Swapping residues in a minibinder against D,D-heptose 1,7-bisphosphate phosphatase

A phenylalanine on a β-strand, close to an isoleucine and a leucine from a neighbouring helix, marked this site on bacterial D,D-heptose 1,7-bisphosphate phosphatase. A script made swaps in a 63-residue minibinder directed at the site, building each variant on the best design so far, the incumbent. Every structure and binding outcome here was computed, and nothing was measured.

Target sequence: MRKAVFIDKDGTLIPNVPYNADPAQITLTPGAAEALQLLYAHGYALVVISNQAGIAHGYFGDKDMQRVIDRITGLLRWNDIRLDGFFYCPHHPDGSVKQYAIDCSCRKPKPGMLLKAAGILGIDLDQSWMIGDILHDVEAGNRAGCRTVLLDNGNETEWLINRYRRPLFIAEGLVEAAQLIIKN

Starting binder: MYRYKISVLERDGSGFVLIEDSPTSDKVAVAKDVAARMGAFVVDVLSDDTVATDDFTIVVEEI

Predicted starting complex, target first:
């Protein structure tokens, strides 16, 4: 079975632009290419795990998501990084598009996308990590049985800690997060 | 070498993309593998009414 790093998209892999579906506005967060190169060189599969509630709110659809995914994989390819998987959840219980306004099993902080990726890609979750910039990412990772790194970039505003919302490490950025992962 | 991009859309609207690199440079071997993956998906959909996949595509690129 493979070890992996699961990584959040908005505010982590790319800057947070709320509900953005325009590929031209997508760039890698400073340090992301270096961090992912380091993880890839140490044998980690790389998997994006993304809540995309903009679909539930009717701001964009699955074809827009395909263009966003193509842009991100292209940026990573330019840096000699292969993304092994990209998983997204279109749901939000308060969404305006009725078919996506559901309480699903995949939306973070639930672990459904990580569990699905592990099944499909043959990932050993207890040798794997989740990186994100909010405690919902930490909770999804912990509930899946991963270790977790929180990026302290100012995006988390609800510091309610319980057994599932406690990160193993807090890092200032992706390079530090990658360094912590390969040491541990 | 060939890179497979496998895109899946589930009935509930969730989706994922997998990226795999082929261990071979033989175009005929790659074509057979693509056909086998497509055939297996069709068999699954026709034989298992619990399969929730709406769309399954494979794109192959020489790298």
């Amino acid at each position: 079975m493979r070890k992996a790093v699961f990584i959040d998209k908005d505010g982590t892999l790319i800057p947070n632009v709320p509900y953005n579906a325009d590929p031209a506005q997508i760039t890698l967060t400073p340090g992301a290419a270096e961090a992912l190169q380091l993880l890839y060189a140490h044998g980690y599969a790389l998997v994006v795990i993304s809540n995309q509630a903009g679909i539930a709110h009717g701001y964009f659809g699955d074809k827009d998501m395909q263009r966003v995914i193509d842009r991100i994989t292209g940026l990573l390819r330019w840096n000699d990084i292969r993304l092994d998987g990209f998983f997204y959840c279109p749901h939000h219980p308060d969404g305006s598009v009725k078919q996506y306004a559901i309480d699903c099993s995949c939306r973070k902080p639930k672990p459904g996308m990580l569990l699905k990726a592990a099944g499909i890609l043959g990932i050993d979750l207890d040798q794997s990590w989740m990186i994100g910039d909010i405690l919902h990412d930490v909770e999804a990772g912990n509930r899946a049985g991963c270790r977790t790194v929180l990026l302290d970039n100012g995006n988390e505003t609800e510091w309610l800690i319980n057994r599932y919302r406690r990160p193993l490490f807090i890092a200032e950025g992706l390079v530090e997060a990658a360094q912590l992962i390969i040491k541990n | 070498m060939y890179r497979y991009k496998i895109s899946v859309l589930e009935r509930d609207g969730s989706g994922f993309v997998l990226i795999e690199d082929s261990p071979t440079s033989d175009k005929v071997a790659v074509a057979k593998d693509v056909a086998a993956r497509m055939g297996a998906f069709v068999v699954d959909v026709l034989s298992d009414d619990t399969v929730a996949t709406d769309d399954f595509t494979i794109v192959v690129e020489e790298i």

In the starting model, the binder's second strand paired with the target, as its Gly15, Val17 and Ile19 formed backbone hydrogen bonds with target Tyr88, Phe86 and Asp84. Binder Phe16 and Leu18 covered the hydrophobic patch of target Phe87, Ile120 and Leu121. Around this core, binder Lys5, Glu10, Asp21 and Glu61 formed salt bridges with target Asp70, Lys116, Arg82 and Arg77, respectively.

1. The first variant changed Leu18 to Trp and Ile19 to Val in the second strand, and predicted binding was weaker. The tryptophan kept leucine's contacts with target Ile120 and Leu121 but missed Phe87. Ile19 had rested against target Thr73, Arg82 and Leu83, whereas the shorter valine only grazed Leu83 and Asp84 and lost the backbone hydrogen bond. Either excess bulk or lost reach could have loosened the strand. The starting design remained the incumbent.

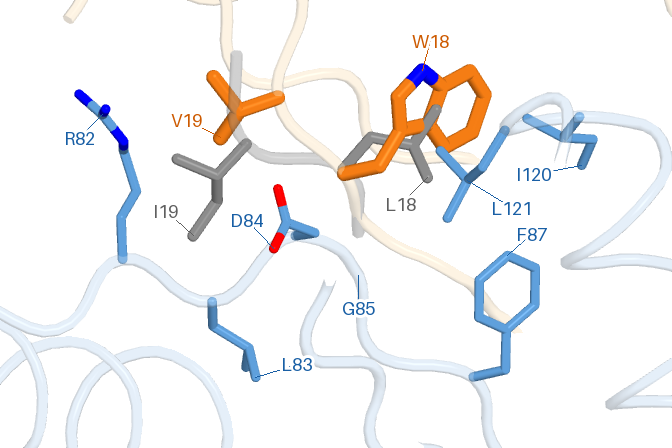
Leu18 to Trp and Ile19 to Val near target Arg82, Leu83, Asp84, Phe87, Ile120 and Leu121, with old side chains gray, new ones orange and target residues blue. The close-ups each come from a single predicted structure, whose polar contacts are dashed; the text counts only contacts that most of the models share.

2. With Gly13 to Ala, at the start of the second strand, the design was predicted to bind far worse. The glycine had lightly brushed target Tyr88, Pro90 and Tyr100. With alanine the binder shifted, bringing this residue against target Cys106, Met113 and Lys116. New backbone hydrogen bonds formed nearby, but binder Lys5 lost its salt bridge to target Asp70. The original pose may have needed glycine's small size or backbone freedom, and Gly13 stayed.

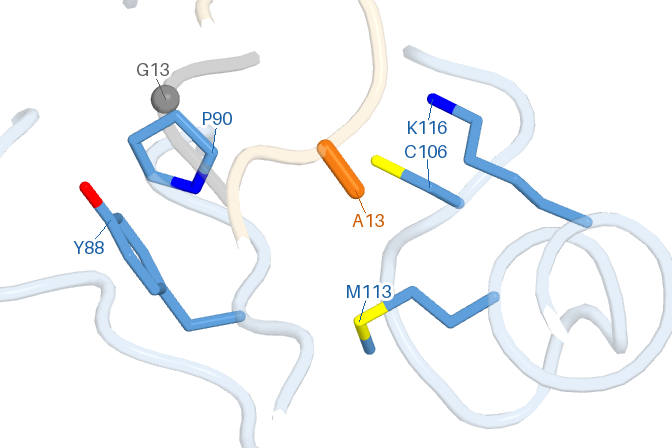
Gly13 to Ala, with the old binder overlaid on the new pose, beside target Tyr88, Pro90, Cys106, Met113 and Lys116.

3. Swapping Glu10 to Trp in the first strand was predicted to be helpful. A salt bridge with target Lys116 gave way to packing against the same residue, whose long aliphatic stem can suit an aromatic ring. Elsewhere, binder Lys5 gained a hydrogen bond to target Gln66 and binder Met38 reached target Ile120, although binder Glu61 lost its salt bridge. The benefit may therefore have been spread across the interface. This variant became the incumbent.

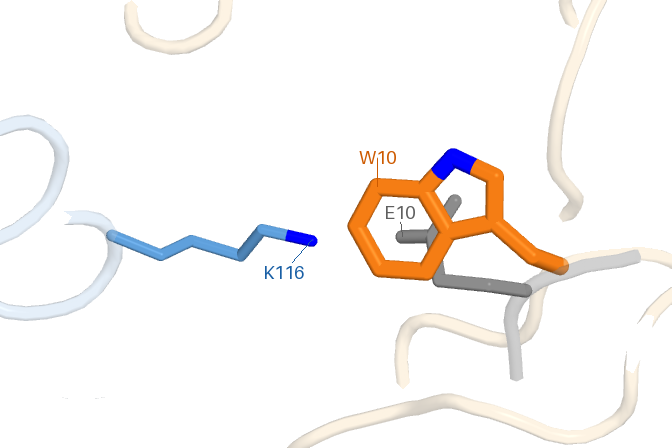
Glu10 to Trp beside target Lys116.

4. Ser14 to His, in the second strand, left predicted binding about the same. The serine had touched target Pro90, and the larger histidine reached target His91 too. Binder Asp12, however, lost its backbone hydrogen bond to that same residue, so gain and loss plausibly cancelled. The swap was not kept.

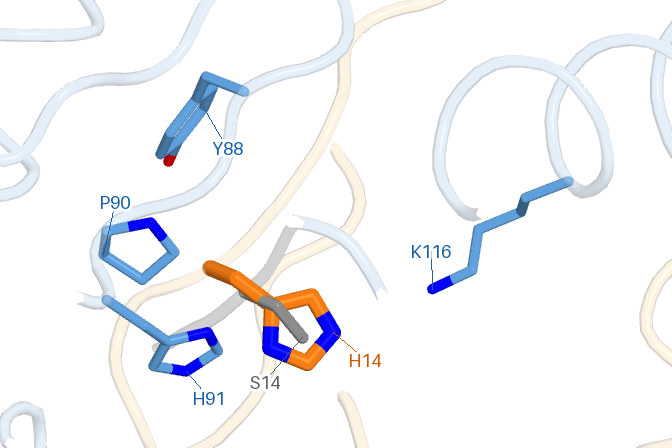
Ser14 to His near target Tyr88, Pro90, His91 and Lys116.

5. A variant combining Phe16 to Ile in the second strand with Arg37 to Trp in the helix was expected to be a weaker binder. The isoleucine still met target Phe87 and Ile120, and touched Ala117 in place of Lys116. The tryptophan lay against target Ile120 and Leu121 but lacked arginine's hydrogen bond to the Ile120 backbone. Binder Leu18 also came away from target Phe87. This comparison could not assign the loss to either swap, and the incumbent stood.

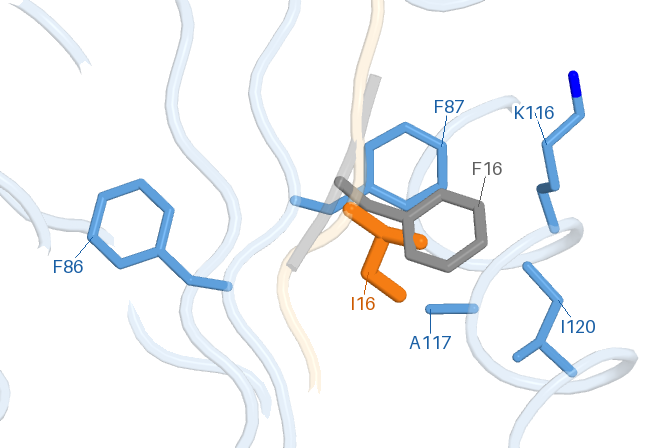
Phe16 to Ile among target Phe86, Phe87, Lys116, Ala117 and Ile120.

6. Phe16 to Val, together with Ile63 to Val at the binder's C-terminus, was predicted to be harmless. Val16 kept contact with target Phe87 but fell short of Lys116 and Ile120, while binder position 63 only skimmed the target before and after. The aromatic ring thus seemed dispensable, at least in this pairing. With no gain, neither swap was carried forward.

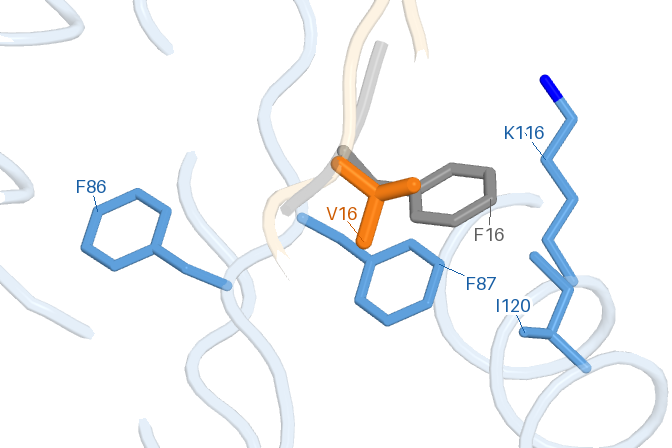
Phe16 to Val facing target Phe86, Phe87, Lys116 and Ile120.

7. Predicted binding was weaker after the helix swap Arg37 to Gln. Arginine had donated a hydrogen bond to the backbone of target Ile120, whereas glutamine made only glancing contact with Gly119 and Ile120. Binder Phe16 also parted from target Lys116, and binder Leu18 from target Ile120. Glutamine can donate hydrogen bonds too, but it was probably too short to make this one. Arg37 was retained.

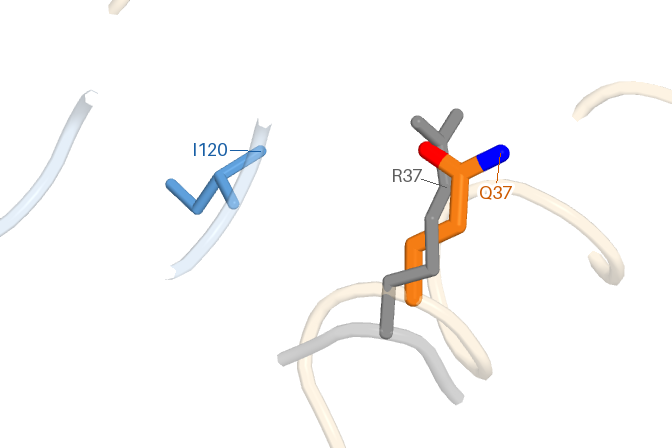
Arg37 to Gln next to target Ile120.

8. Changing Gly15 to Ile, within the paired strand, was predicted to be harmful. The backbone hydrogen bond with target Tyr88 survived, and the new side chain leaned on that tyrosine. Binder Trp10 gained contacts too, but binder Phe16 lost target Lys116 and binder Leu18 lost target Phe87. Making room for a branched side chain may have disturbed more valuable packing along the strand, and the swap was dropped.

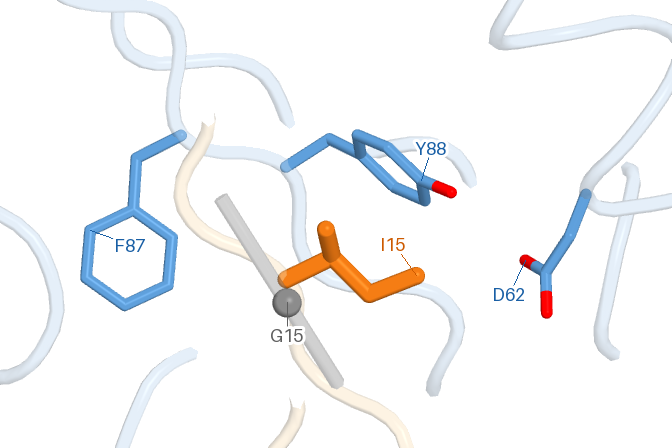
Gly15 to Ile with target Asp62, Phe87 and Tyr88.

9. Trp10 to Glu in the first strand and Ala40 to Gly in the loop after the helix gave a design predicted to bind far better. Glu10 traded packing on target Lys116 for the original salt bridge, and binder Asp12 again nestled against target His91. Position 40 had no lasting target contact as either residue. Because Glu10 was a reversion, this variant differed from the start only by Gly40, yet it surpassed a design that had already beaten the start. That pointed to the glycine. The contacts did not explain its effect, though a freer loop may have helped the binder settle. The variant became the incumbent.

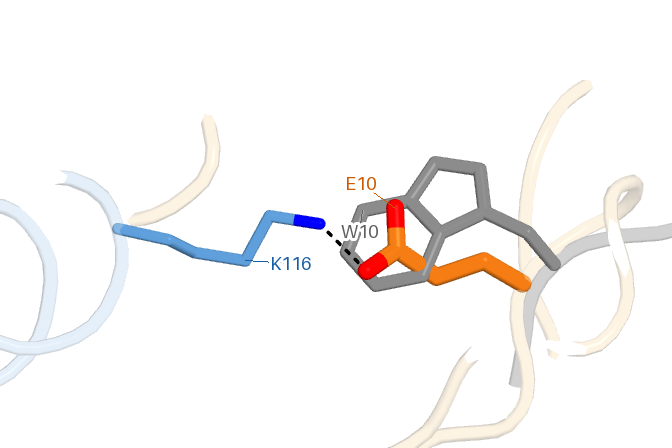
Trp10 to Glu beside target Lys116.

10. Arg3 to Glu in the first strand, paired with Asp21 to Trp in the second, made little difference to predicted binding. Arg3 had sat near the like charges of target Arg77 and Arg82, and glutamate replaced that arrangement with a salt bridge to Arg77. Meanwhile, position 21 gave up its salt bridge with target Arg82 and rested a ring against it instead. The changes may have offset each other, and neither was adopted.

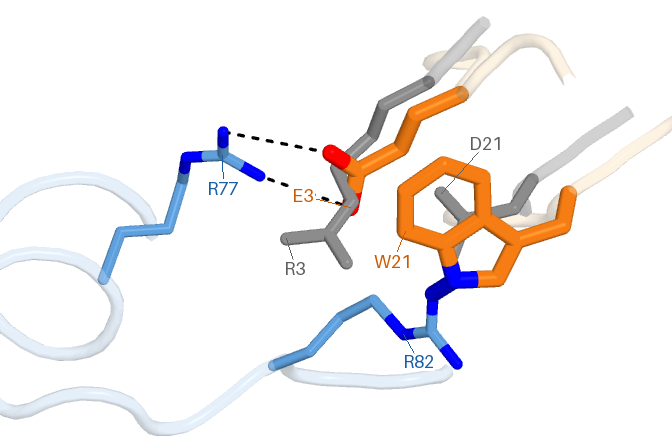
Arg3 to Glu and Asp21 to Trp near target Arg77 and Arg82.

11. The first-strand swap Ser7 to Thr was predicted to be neutral. Serine's hydrogen bond to target Gln66 faded to a slight touch, even though threonine also carries a hydroxyl. That bond probably contributed little, as is common where water can take a polar partner's place. The incumbent kept Ser7.

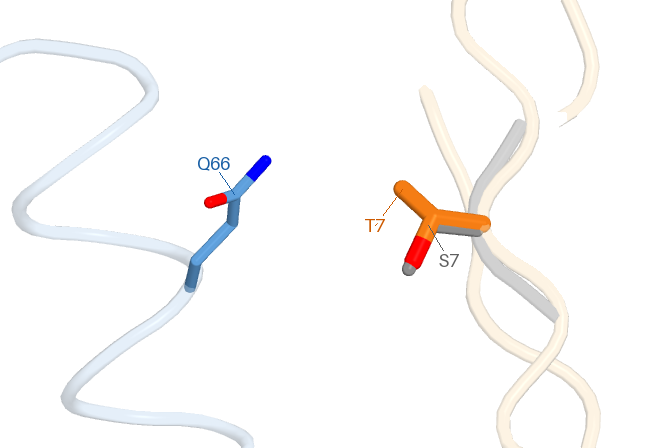
Ser7 to Thr next to target Gln66.

12. The variant carrying Arg37 to Ala was expected to be a much weaker binder. Alanine could not make the hydrogen bond to the backbone of target Ile120 and found no stable contact of its own. Its helix neighbour Met38 also left target Ile120, and binder Lys5 lost its hydrogen bond to target Gln66. A new backbone hydrogen bond from binder Thr50 to target Lys116 did not compensate. As with glutamine, the result suggested that the long arginine tethered the helix to the target, and it stayed.

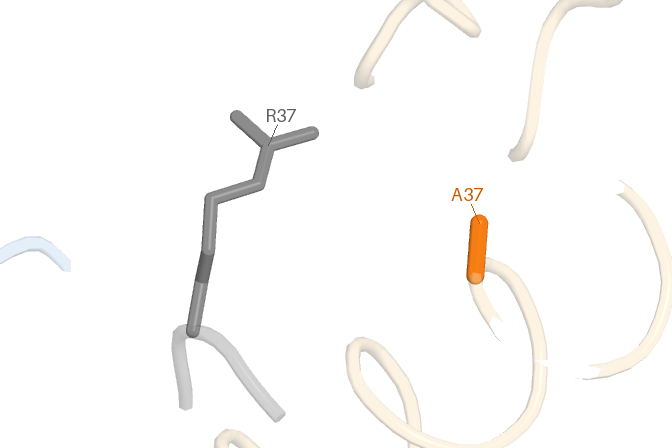
Arg37 to Ala, with the old binder overlaid on the new pose and no target residue near enough to draw.

13. Glu20 to Ser in the second strand and Met38 to Phe in the helix together weakened predicted binding. Glu20 had only brushed target Arg82 and Leu121, and serine lost even that. Phenylalanine kept methionine's contact with target Ile120 and added Lys116. These contacts offered no clear explanation, although either the lost negative charge or the stiffer ring could have mattered. Both swaps were discarded.

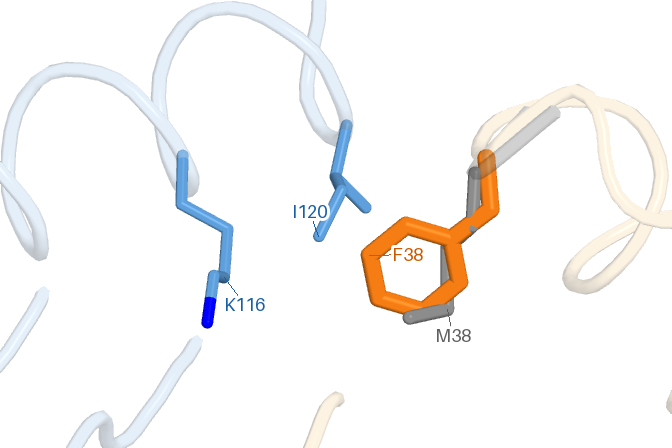
Mets38 to Phe beside target Lys116 and Ile120.

14. With Arg3 to Tyr in the first strand, the design was predicted to bind about as well as the incumbent. Tyrosine preserved the packing against target Arg82 while removing a positive charge near both it and Arg77. As in variant 10, relieving the apparent repulsion brought no gain, which suggested that it cost little. Arg3 remained.

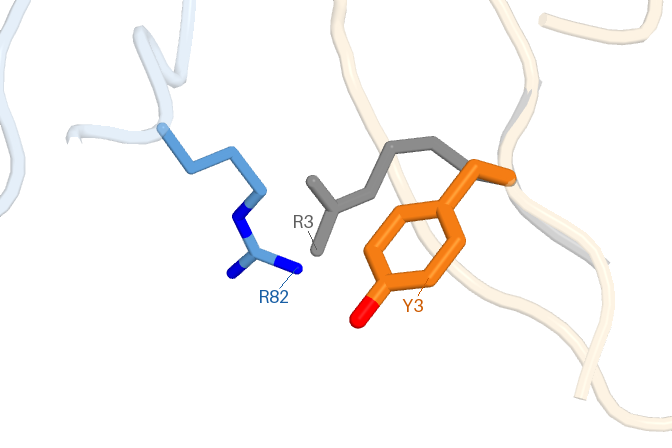
Arg3 to Tyr alongside target Arg82.

15. Phe16 to Ile, this time alone, made predicted binding stronger. The isoleucine held on to target Phe87 and Lys116 but gave up Ile120, and binder Ser14 moved off target Pro90, so added contact was not the reason. A β-branched residue may have suited the strand, with isoleucine offering more hydrophobic surface than the valine of variant 6. The result also cast suspicion on Trp37 in variant 5, though the background there was different. Ile16 joined the incumbent.

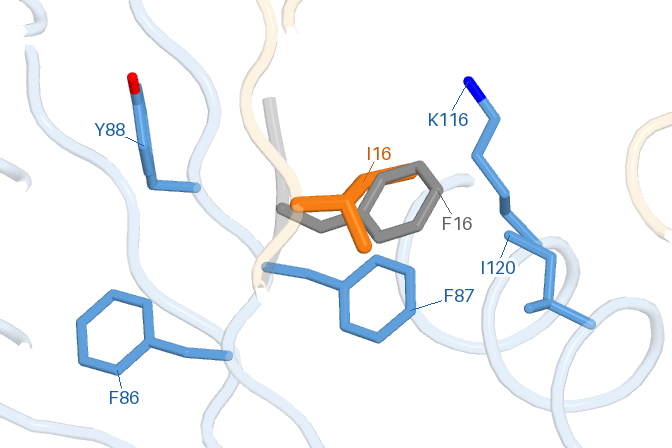
Phe16 to Ile among target Phe86, Phe87, Tyr88, Lys116 and Ile120.

16. Ile16 to Phe, combined with Thr50 to Val in the fourth strand, was predicted to be harmful. Phenylalanine recovered the contact with target Ile120, and binder Ser14 returned to target Pro90. Neither residue at position 50 engaged the target consistently. Undoing the previous swap could have accounted for the loss, leaving the effect of Val50 uncertain. The incumbent was unchanged.

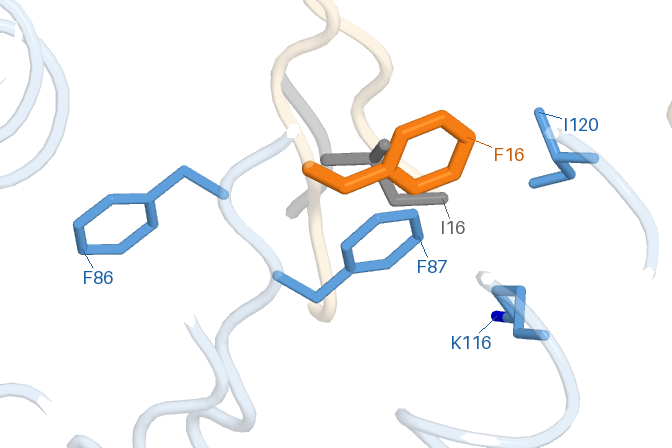
Ile16 to Phe facing target Phe86, Phe87, Lys116 and Ile120.

17. After Asp21 to Glu in the second strand and Met38 to His in the helix, predicted binding was essentially unchanged. The longer glutamate kept its charge but lost the salt bridge with target Arg82. Histidine touched target Lys116 as well as Ile120, methionine's partner. Binder Ile16 gained target Ile120, while binder Leu9 left target Asp62. These exchanges appeared to balance, and neither swap was kept.

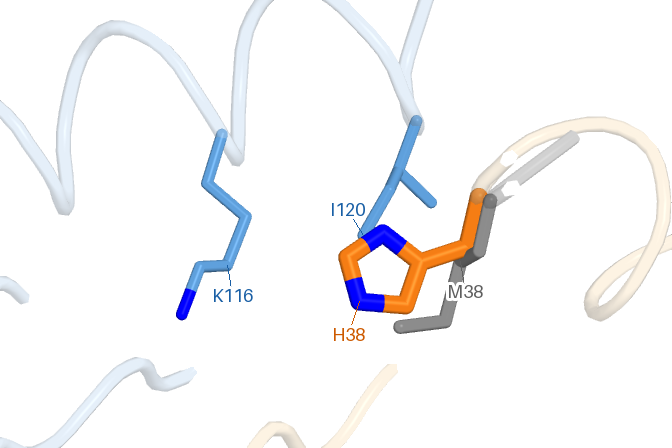
Met38 to His beside target Lys116 and Ile120.

The best design overall was variant 15: MYRYKISVLERDGSGIVLIEDSPTSDKVAVAKDVAARMGGFVVDVLSDDTVATDDFTIVVEEI

It differed from the start only by Phe16 to Ile and Ala40 to Gly. It was predicted to bind far better than the start, and its interface was modelled with confidence.

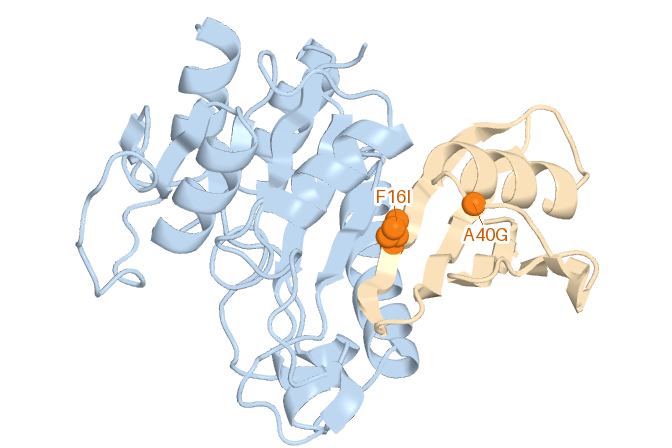
The whole final complex, with the target pale blue, the binder pale orange and the changed positions, Ile16 and Gly40, as orange spheres.

Against this target, the predictions favored a binder strand whose Gly15, Val17 and Ile19 paired with the backbone of target Tyr88, Phe86 and Asp84. They favored medium-sized aliphatic side chains, binder Ile16 and Leu18, over target Phe87. On the binder's helix, the preference was for a long hydrogen-bond donor, Arg37, reaching the backbone of target Ile120, with Met38 alongside and glycine at position 40 in the following loop. Binder Lys5, Glu10 and Asp21 complemented the target's surrounding charges, although Trp also served at position 10, and variants at positions 3, 7, 14 and 21 made little difference. The changes to avoid in the binder were adding side chains at Gly13 or Gly15, shortening Arg37, and combining Trp18 with Val19 or Ser20 with Phe38. Extra contacts alone were a poor guide to stronger predicted binding.